# Designing a minibinder for a PqqD family chaperone

The target is a PqqD family peptide modification chaperone from Actinomycetes.

Target sequence: MRLRDGVHAILTDTAGALLDERSGRWTHLSGTAAVALRLLLSTEERRQAIEEFAGRFAVPREQAEQDLLAVERGLTDRGLLAAPRRRGRRWWR

Starting binder sequence: HEPTNREILEALRERIEEAEANGELIDEEGTIPIKIPEGASSERIKEFLNKYAEHFLDFFSALIEAKDSDEEIPEKVIQDFLNKLDELIEEEN

Folding the sequences together gives this model.
């Protein structure tokens, strides 16, 4: 998972924001969502990100998976993520 | 001409006042419509964020907290942030 080019992330342990330079608008992230996003961006395997998130917030793995999916869906709906590479279509910038 | 840090701060201050007057500081999805001025390069934006993003995150967190509690945003929170922006604007040169 990657952010779209021109999206700037400011992520702390307690809050985050994404600034989309195309629109100039900000999306605020709770501290939980900011940690989730950091894990999704930095971890190659989804299972590892889920386990680390679950351990950090002391929630069941299933809840952690749903929380990470919710963040990913929210960013997708806002157009903040890079296009998927695996579609077999030519996505150019 | 590319906006300076001072010009970005001034524009954001004005846009916060306008959004407050219109009751539009934050939408239902947590997006904050207070736009960065047009013409800022990615490099300018990154420099601006490295220096000032922490102040904006604190303000955004307060906005989200009020929204999540189904409360009006306290006027003092907004005025304190506008005063902080005035201080930062005066320090920019």
């Amino acid at each position: 998972m990657r952010l779209r080019d021109g999206v700037h992330a400011i992520l702390t342990d307690t809050a985050g924001a994404l600034l989309d330079e195309r629109s100039g608008r900000w999306t605020h992230l709770s501290g939980t969502a900011a940690v989730a996003l950091r894990l999704l961006l930095s971890t190659e395997e989804r299972r590892q990100a889920i386990e680390e998130f679950a351990g950090r917030f002391a929630v069941p793995r299933e809840q952690a998976e749903q929380d990470l999916l919710a963040v990913e869906r929210g960013l997708t709906d806002r157009g903040l993520l890079a296009a998927p590479r695996r579609r077999g279509r030519r996505w150019w910038r | 001409h590319e906006p300076t840090n001072r010009e970005i701060l001034e524009a954001l201050r004005e846009r916060i006042e306008e959004a407050e007057a219109n009751g539009e500081l934050i939408d239902e999805e947590g997006t904050i419509p207070i736009k960065i001025p047009e013409g800022a390069s990615s490099e300018r934006i990154k420099e601006f964020l490295n220096k000032y993003a922490e102040h904006f995150l604190d303000f955004f967190s307060a906005l989200i907290e009020a929204k999540d509690s189904d409360e009006e945003i306290p006027e003092k929170v907004i005025q304190d942030f506008l005063n902080k922006l005035d201080e930062l604007i005066e320090e920019e040169n």

All structures and outcomes here are computed predictions rather than measurements, and real binding may differ.

## Helix 2 and the binding loop

The first mutant carries L49E in the binder's helix 2, and its predicted affinity is far lower than that of the starting design. The leucine rests against H8, I10, L19 and W26 on the target's strands, whereas the glutamate mutant cannot be placed reliably on the target. The likely reason is the cost of burying a charge on a largely nonpolar patch. L49 stays.

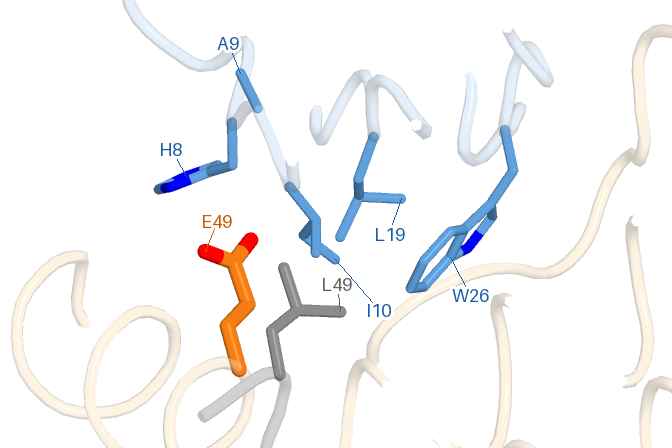
L49E near target H8, I10, L19 and W26, with the old side chain in gray, the new one in orange and target residues in blue. In every panel, a dashed line is a polar contact in that particular model; some don't hold up in repeat predictions, and the text doesn't count them.

T31E, K46Q and I64V together are favored by the calculation. In the binder's loop, T31 only leans on target R25, while E31 forms salt bridges with target R25 and R78 and a hydrogen bond to T27. Q46 turns a glancing contact with target H8 into a hydrogen bond, and V64 sits against target H28 as the isoleucine does. Binder E29 loses its backbone hydrogen bond to target R78. The new polar contacts plausibly outweigh that loss, though no single mutation can take the credit. This becomes the best design so far, and each mutant is built on and compared with whichever design holds that place.

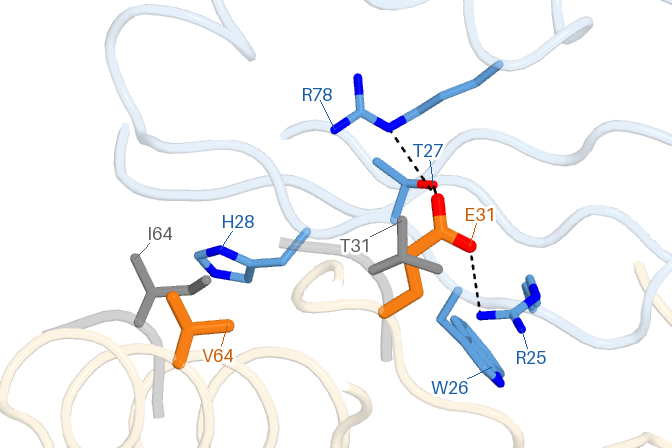
T31E and I64V with target R25, T27, H28 and R78.

With L49K and L57K, computed binding goes down sharply, and neither is kept. L49 covers target H8, I10 and W26, and L57 covers target I10, G16 and A17. With lysines in their place, no dependable binding arrangement emerges. Charge again seems ill suited to this surface, although the blame cannot be divided between the positions.

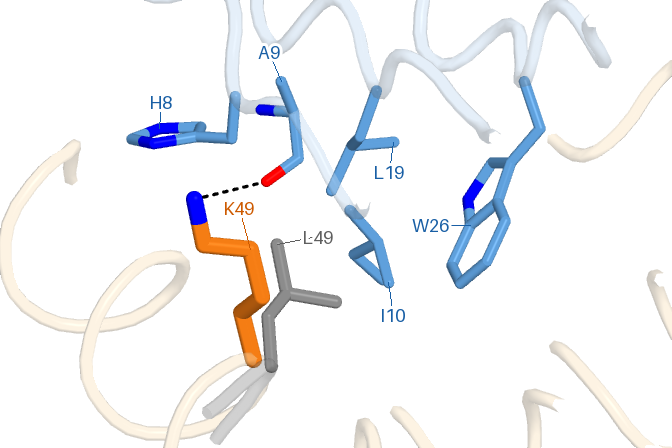
L49K beside target H8, I10, L19 and W26.

The mutant combining I32Y, L57Y and S61T is expected to be a much weaker binder and is dropped. Before the change, binder I32 pairs its backbone with that of target W26 and rests against that residue, L57 lies over target I10, G16 and A17, and S61 hydrogen-bonds to target H28. The mutant's position on the target is too uncertain to give contacts. Tyrosine may be too bulky at 32, 57 or both.

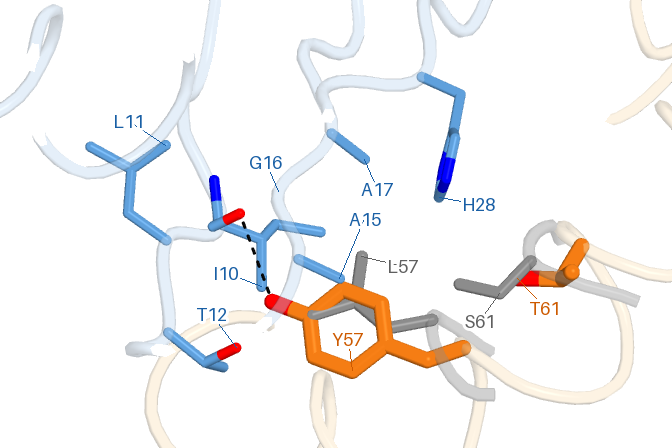
L57Y and S61T with target I10, A15, G16, A17 and H28.

Pairing the reversal E31T with S61T leaves predicted affinity about the same, so the best design so far stands. T31 gives up the glutamate's bonds to target R25, T27 and R78 and simply touches R25, while T61 preserves the hydrogen bond to target H28. Either the salt bridges are worth less than they appear, or T61 makes up for their loss.

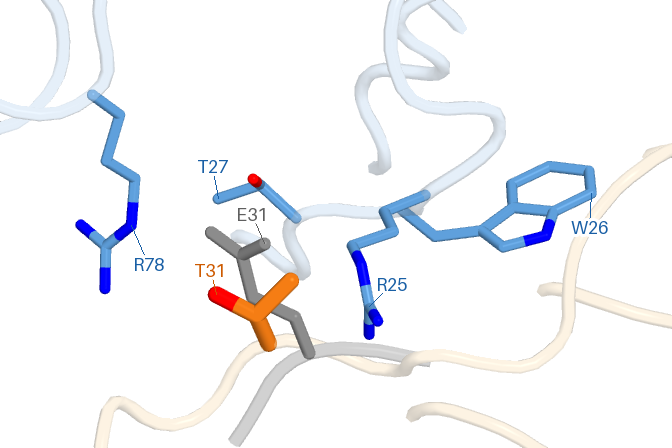
E31T beside target R25, W26, T27 and R78.

I34L, alone in the binder's loop, raises predicted affinity and is carried forward. Both residues make a backbone hydrogen bond to target W26, but leucine adds a backbone-to-backbone bond with target G24. Elsewhere, binder F60 gains contact with target A17 and H28, while binder I32 loses its packing against target W26. Leucine branches farther from the main chain than isoleucine does, which may let the loop lie more comfortably along the target's strand.

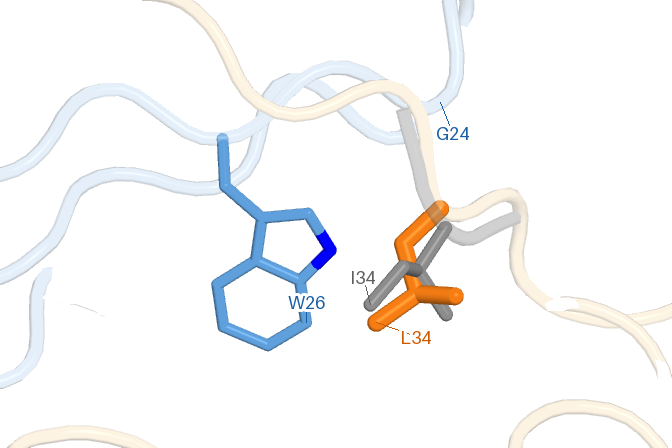
I34L next to target G24 and W26.

Next come I36M and S61T, and computed binding goes up. Methionine keeps the isoleucine's contact with target L19. Threonine keeps the serine's hydrogen bond to target H28 and also packs against that residue, presumably through its extra methyl group, while binder F60 loses its contacts with target A17 and H28. A useful T61 would fit the even result of E31T with S61T, but the flexible methionine could also be responsible. Both mutations join the best design so far.

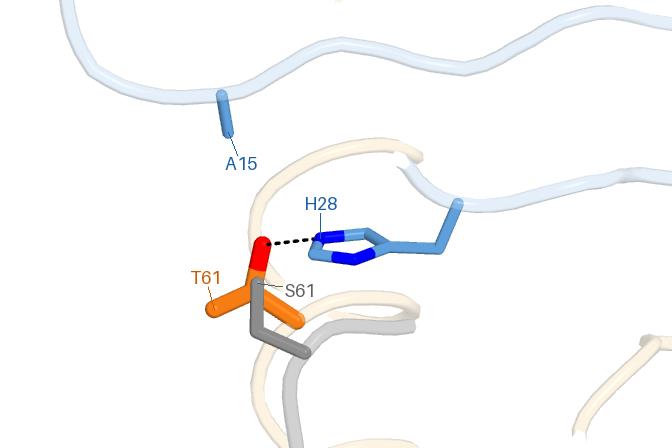
S61T next to target A15 and H28.

## The loop's edge and the surrounding surface

The calculation disfavors the combination of H1M, P33A and H55D, which is set aside. Binder positions 1 and 55 make no lasting contact with the target in either form. P33 grazes target G24 and R25, A33 grazes only G24, and binder I32 regains its packing on target W26. These contacts do not explain the decline, though losing proline may loosen the loop.

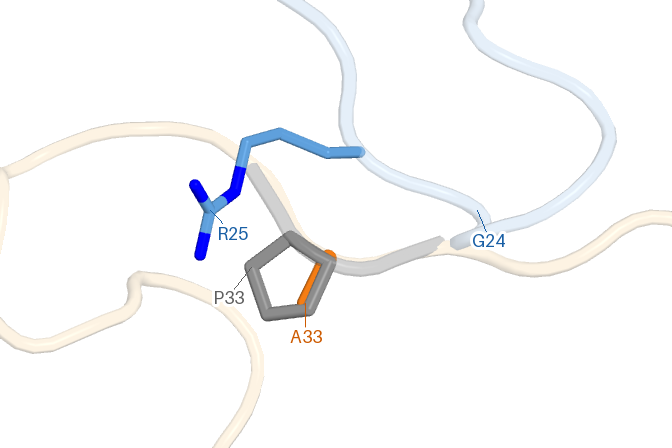
P33A beside target G24 and R25.

I73V makes no appreciable difference to computed binding and is not adopted. Neither side chain at this binder loop position engages the target, so removing a methyl group probably goes unfelt at the interface.

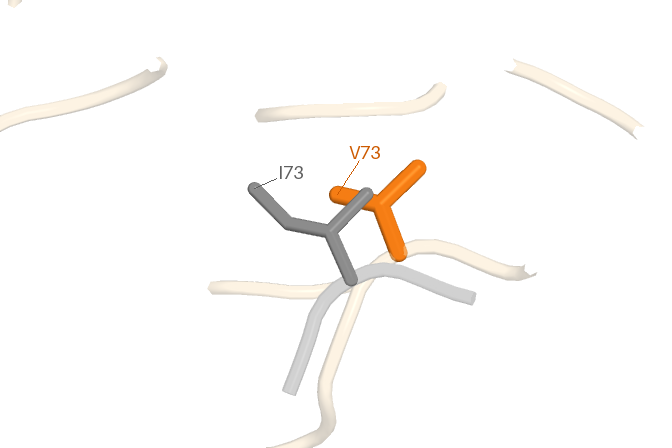
I73V, with no target residue close enough to draw.

When I73V is joined by E75K in the binder's helix 3, predicted affinity again holds level. Neither position has a persistent target contact before or after, which may be why even a charge reversal is tolerated. The pair is not kept.

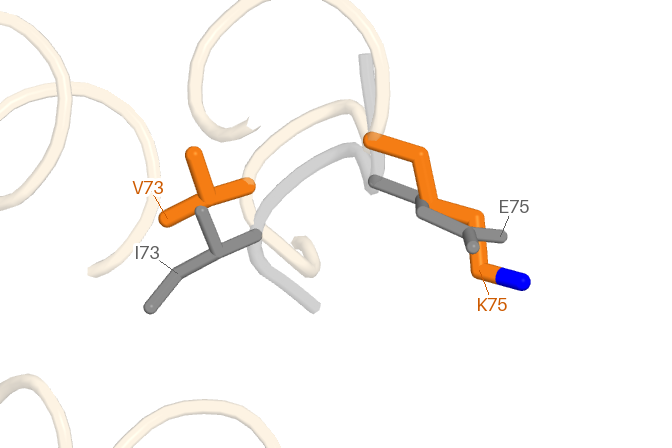
I73V and E75K, with no target residue within drawing range.

A mutant with D27L, E31F and E54D is expected to be a weaker binder and is discarded. L27 loses the aspartate's salt bridge to target R25. F31 lies against target R25 but lacks the glutamate's bonds to R25, T27 and R78, and the shorter D54 no longer brushes target T12. Removing negative charge from beside the target's arginines is a plausible cause, though no mutation is isolated.

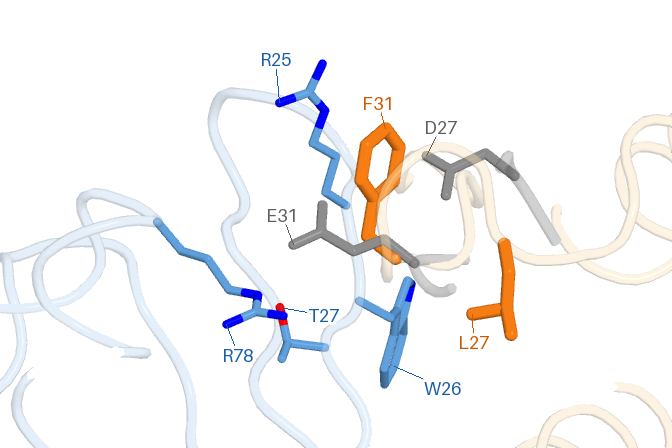
E31F and D27L with target R25, W26, T27 and R78.

The calculation is indifferent to E2Q with E24D, and the best design so far is unchanged. These are mild substitutions at binder loop positions where neither the old nor the new residues hold on to the target.

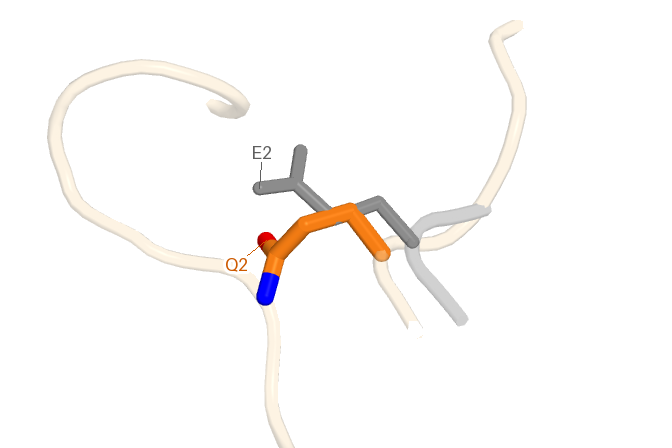
E2Q, with no target residue near enough to show.

## Around target E21, the strand face and helix 1

I45R, in the binder's helix 2, sends computed binding far down and is rejected. Isoleucine fits against target H8 and E21. Arginine stays against E21 and even forms a salt bridge with it, but loses H8. A salt bridge to a target loop apparently cannot replace the fit of a compact nonpolar side chain here.

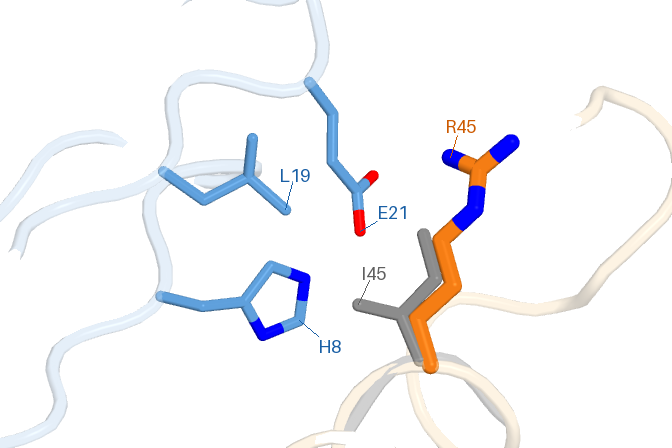
I45R among target H8, L19 and E21.

Predicted affinity is far lower for E31R, K35R and M36H together, and none is retained. R31 still touches target R25, but trades the glutamate's salt bridges for a positive charge close to target R78. H36 shifts from target L19 to E21, and binder L34 loses its backbone bond with target G24. R35 keeps the lysine's contact with target G24 and adds hydrogen bonds to the backbones of target E21 and G24. Charge repulsion and the lost nonpolar contact may outweigh those additions.

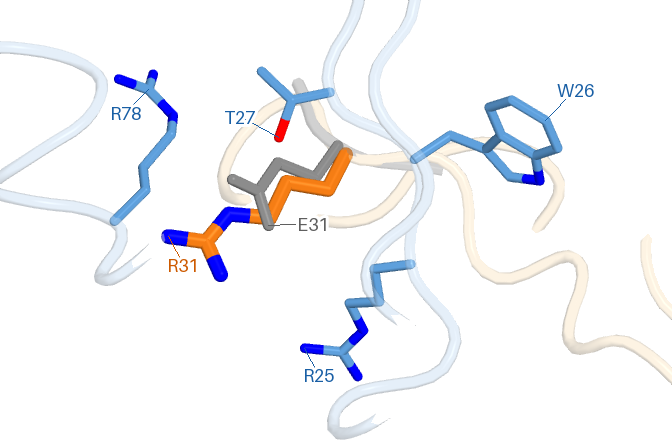
E31R beside target R25, W26, T27 and R78.

With E14A in the binder's helix 1, the mutant is expected to bind about as well as the best design so far. Neither residue makes steady contact with the target, and E14 stays.

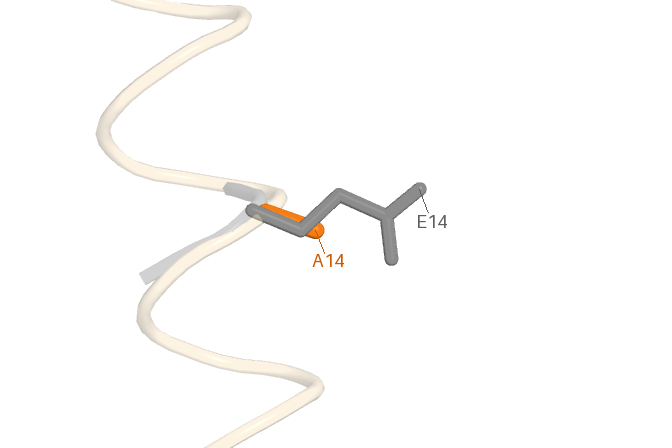
E14A, with no target residue close enough to appear.

A53V with L57H is strongly disfavored by the calculation and goes no further. The local partners are unchanged: target I10 for position 53, and target A15 and G16 for position 57. Elsewhere, binder E31 loses its salt bridge to target R25, and T61 its packing on target H28, while binder L49, F56 and F60 gain contact with target L19, W26 and H28, respectively. The contacts give no clear explanation, but the larger valine or more polar histidine may alter how helix 2 sits.

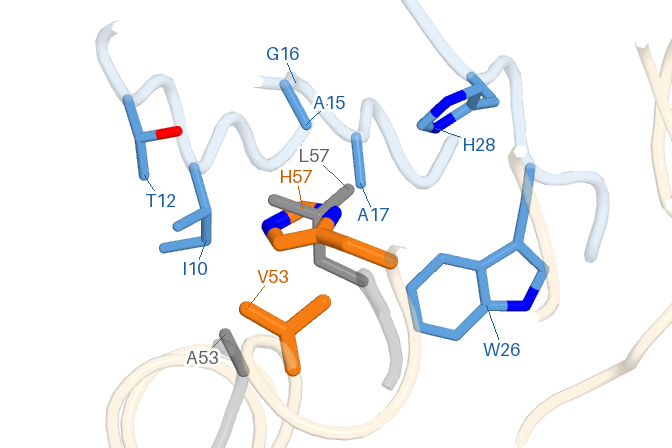
L57H and A53V with target I10, A15, G16, W26 and H28.

For E31M with S42K, computed binding goes down, so neither is carried forward. Methionine reaches target R25 and R78 but cannot pair with their charges, and the hydrogen bond to target T27 disappears. K42 exchanges the serine's hydrogen bond to target E21 for a salt bridge with target D5. Either change could account for the decline.

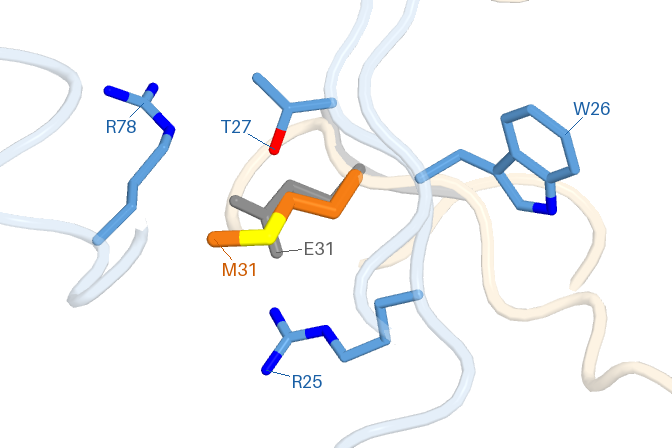
E31M beside target R25, W26, T27 and R78.

A11S leaves predicted affinity essentially where it is and is not adopted. This position in the binder's helix 1 has no sustained target contact as alanine or serine, so the added hydroxyl probably has little to offer the interface.

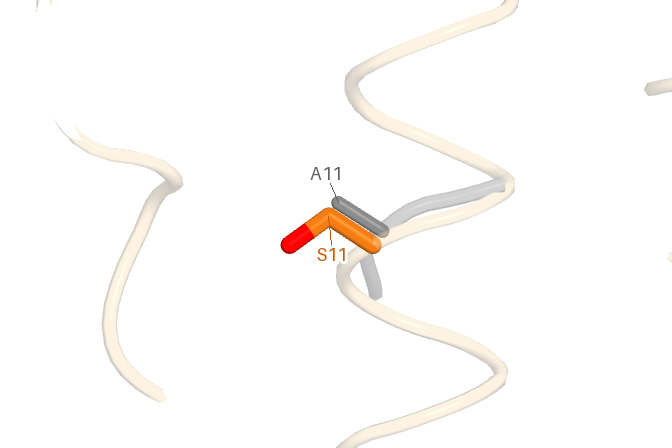
A11S, with no target residue near enough to draw.

## The interface as a whole

The best design overall is the one reached with I36M and S61T, which also carries T31E, I34L, K46Q and I64V. It is expected to be a much stronger binder than the starting design, and its interface is predicted with confidence.

Final binder sequence: HEPTNREILEALRERIEEAEANGELIDEEGEIPLKMPEGASSERIQEFLNKYAEHFLDFFTALVEAKDSDEEIPEKVIQDFLNKLDELIEEEN

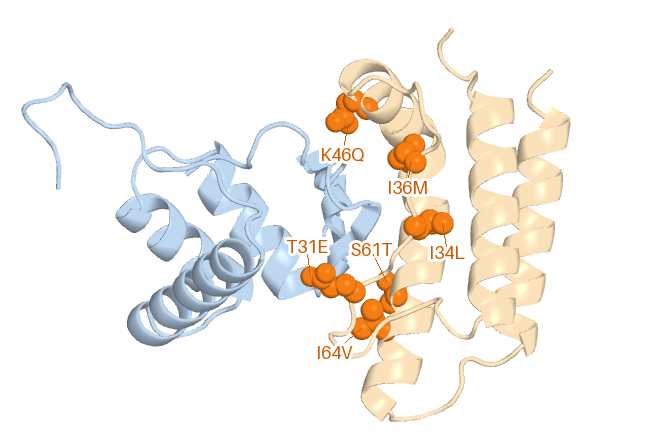
The whole final complex, with the target in pale blue, the binder in pale orange and side chains that differ from the start as orange spheres.

The predictions favor a binder whose helix 2 presents a mostly nonpolar face to the target's strands. Binder I45 meets target H8 and E21, L49 meets H8 and W26, A53 meets I10, L57 meets A15 and G16, and F60 meets W26. Neutral polar side chains border that face, with binder S42, Q46 and T61 hydrogen-bonding to target E21, H8 and H28, respectively. Binder V64 adds packing against target H28.

In the loop, the predictions favor backbone pairing of binder I32 and L34 with target W26 and G24, and a nonpolar residue at 36 against target L19. Leucine at 34 is the only gain traced to a single mutation. Acidic residues at binder 27 and 31 complement target R25 and R78, although threonine at 31 is tolerated alongside S61T.

The calculations argue most directly against glutamate at binder 49 and arginine at 45. On the less certain evidence of combined mutations, they also disfavor lysine at 49, charged or aromatic residues at 57, and a positive charge at 31. They favor preserving the nonpolar face and the backbone pairing, with negative charge placed where the target's arginines can meet it.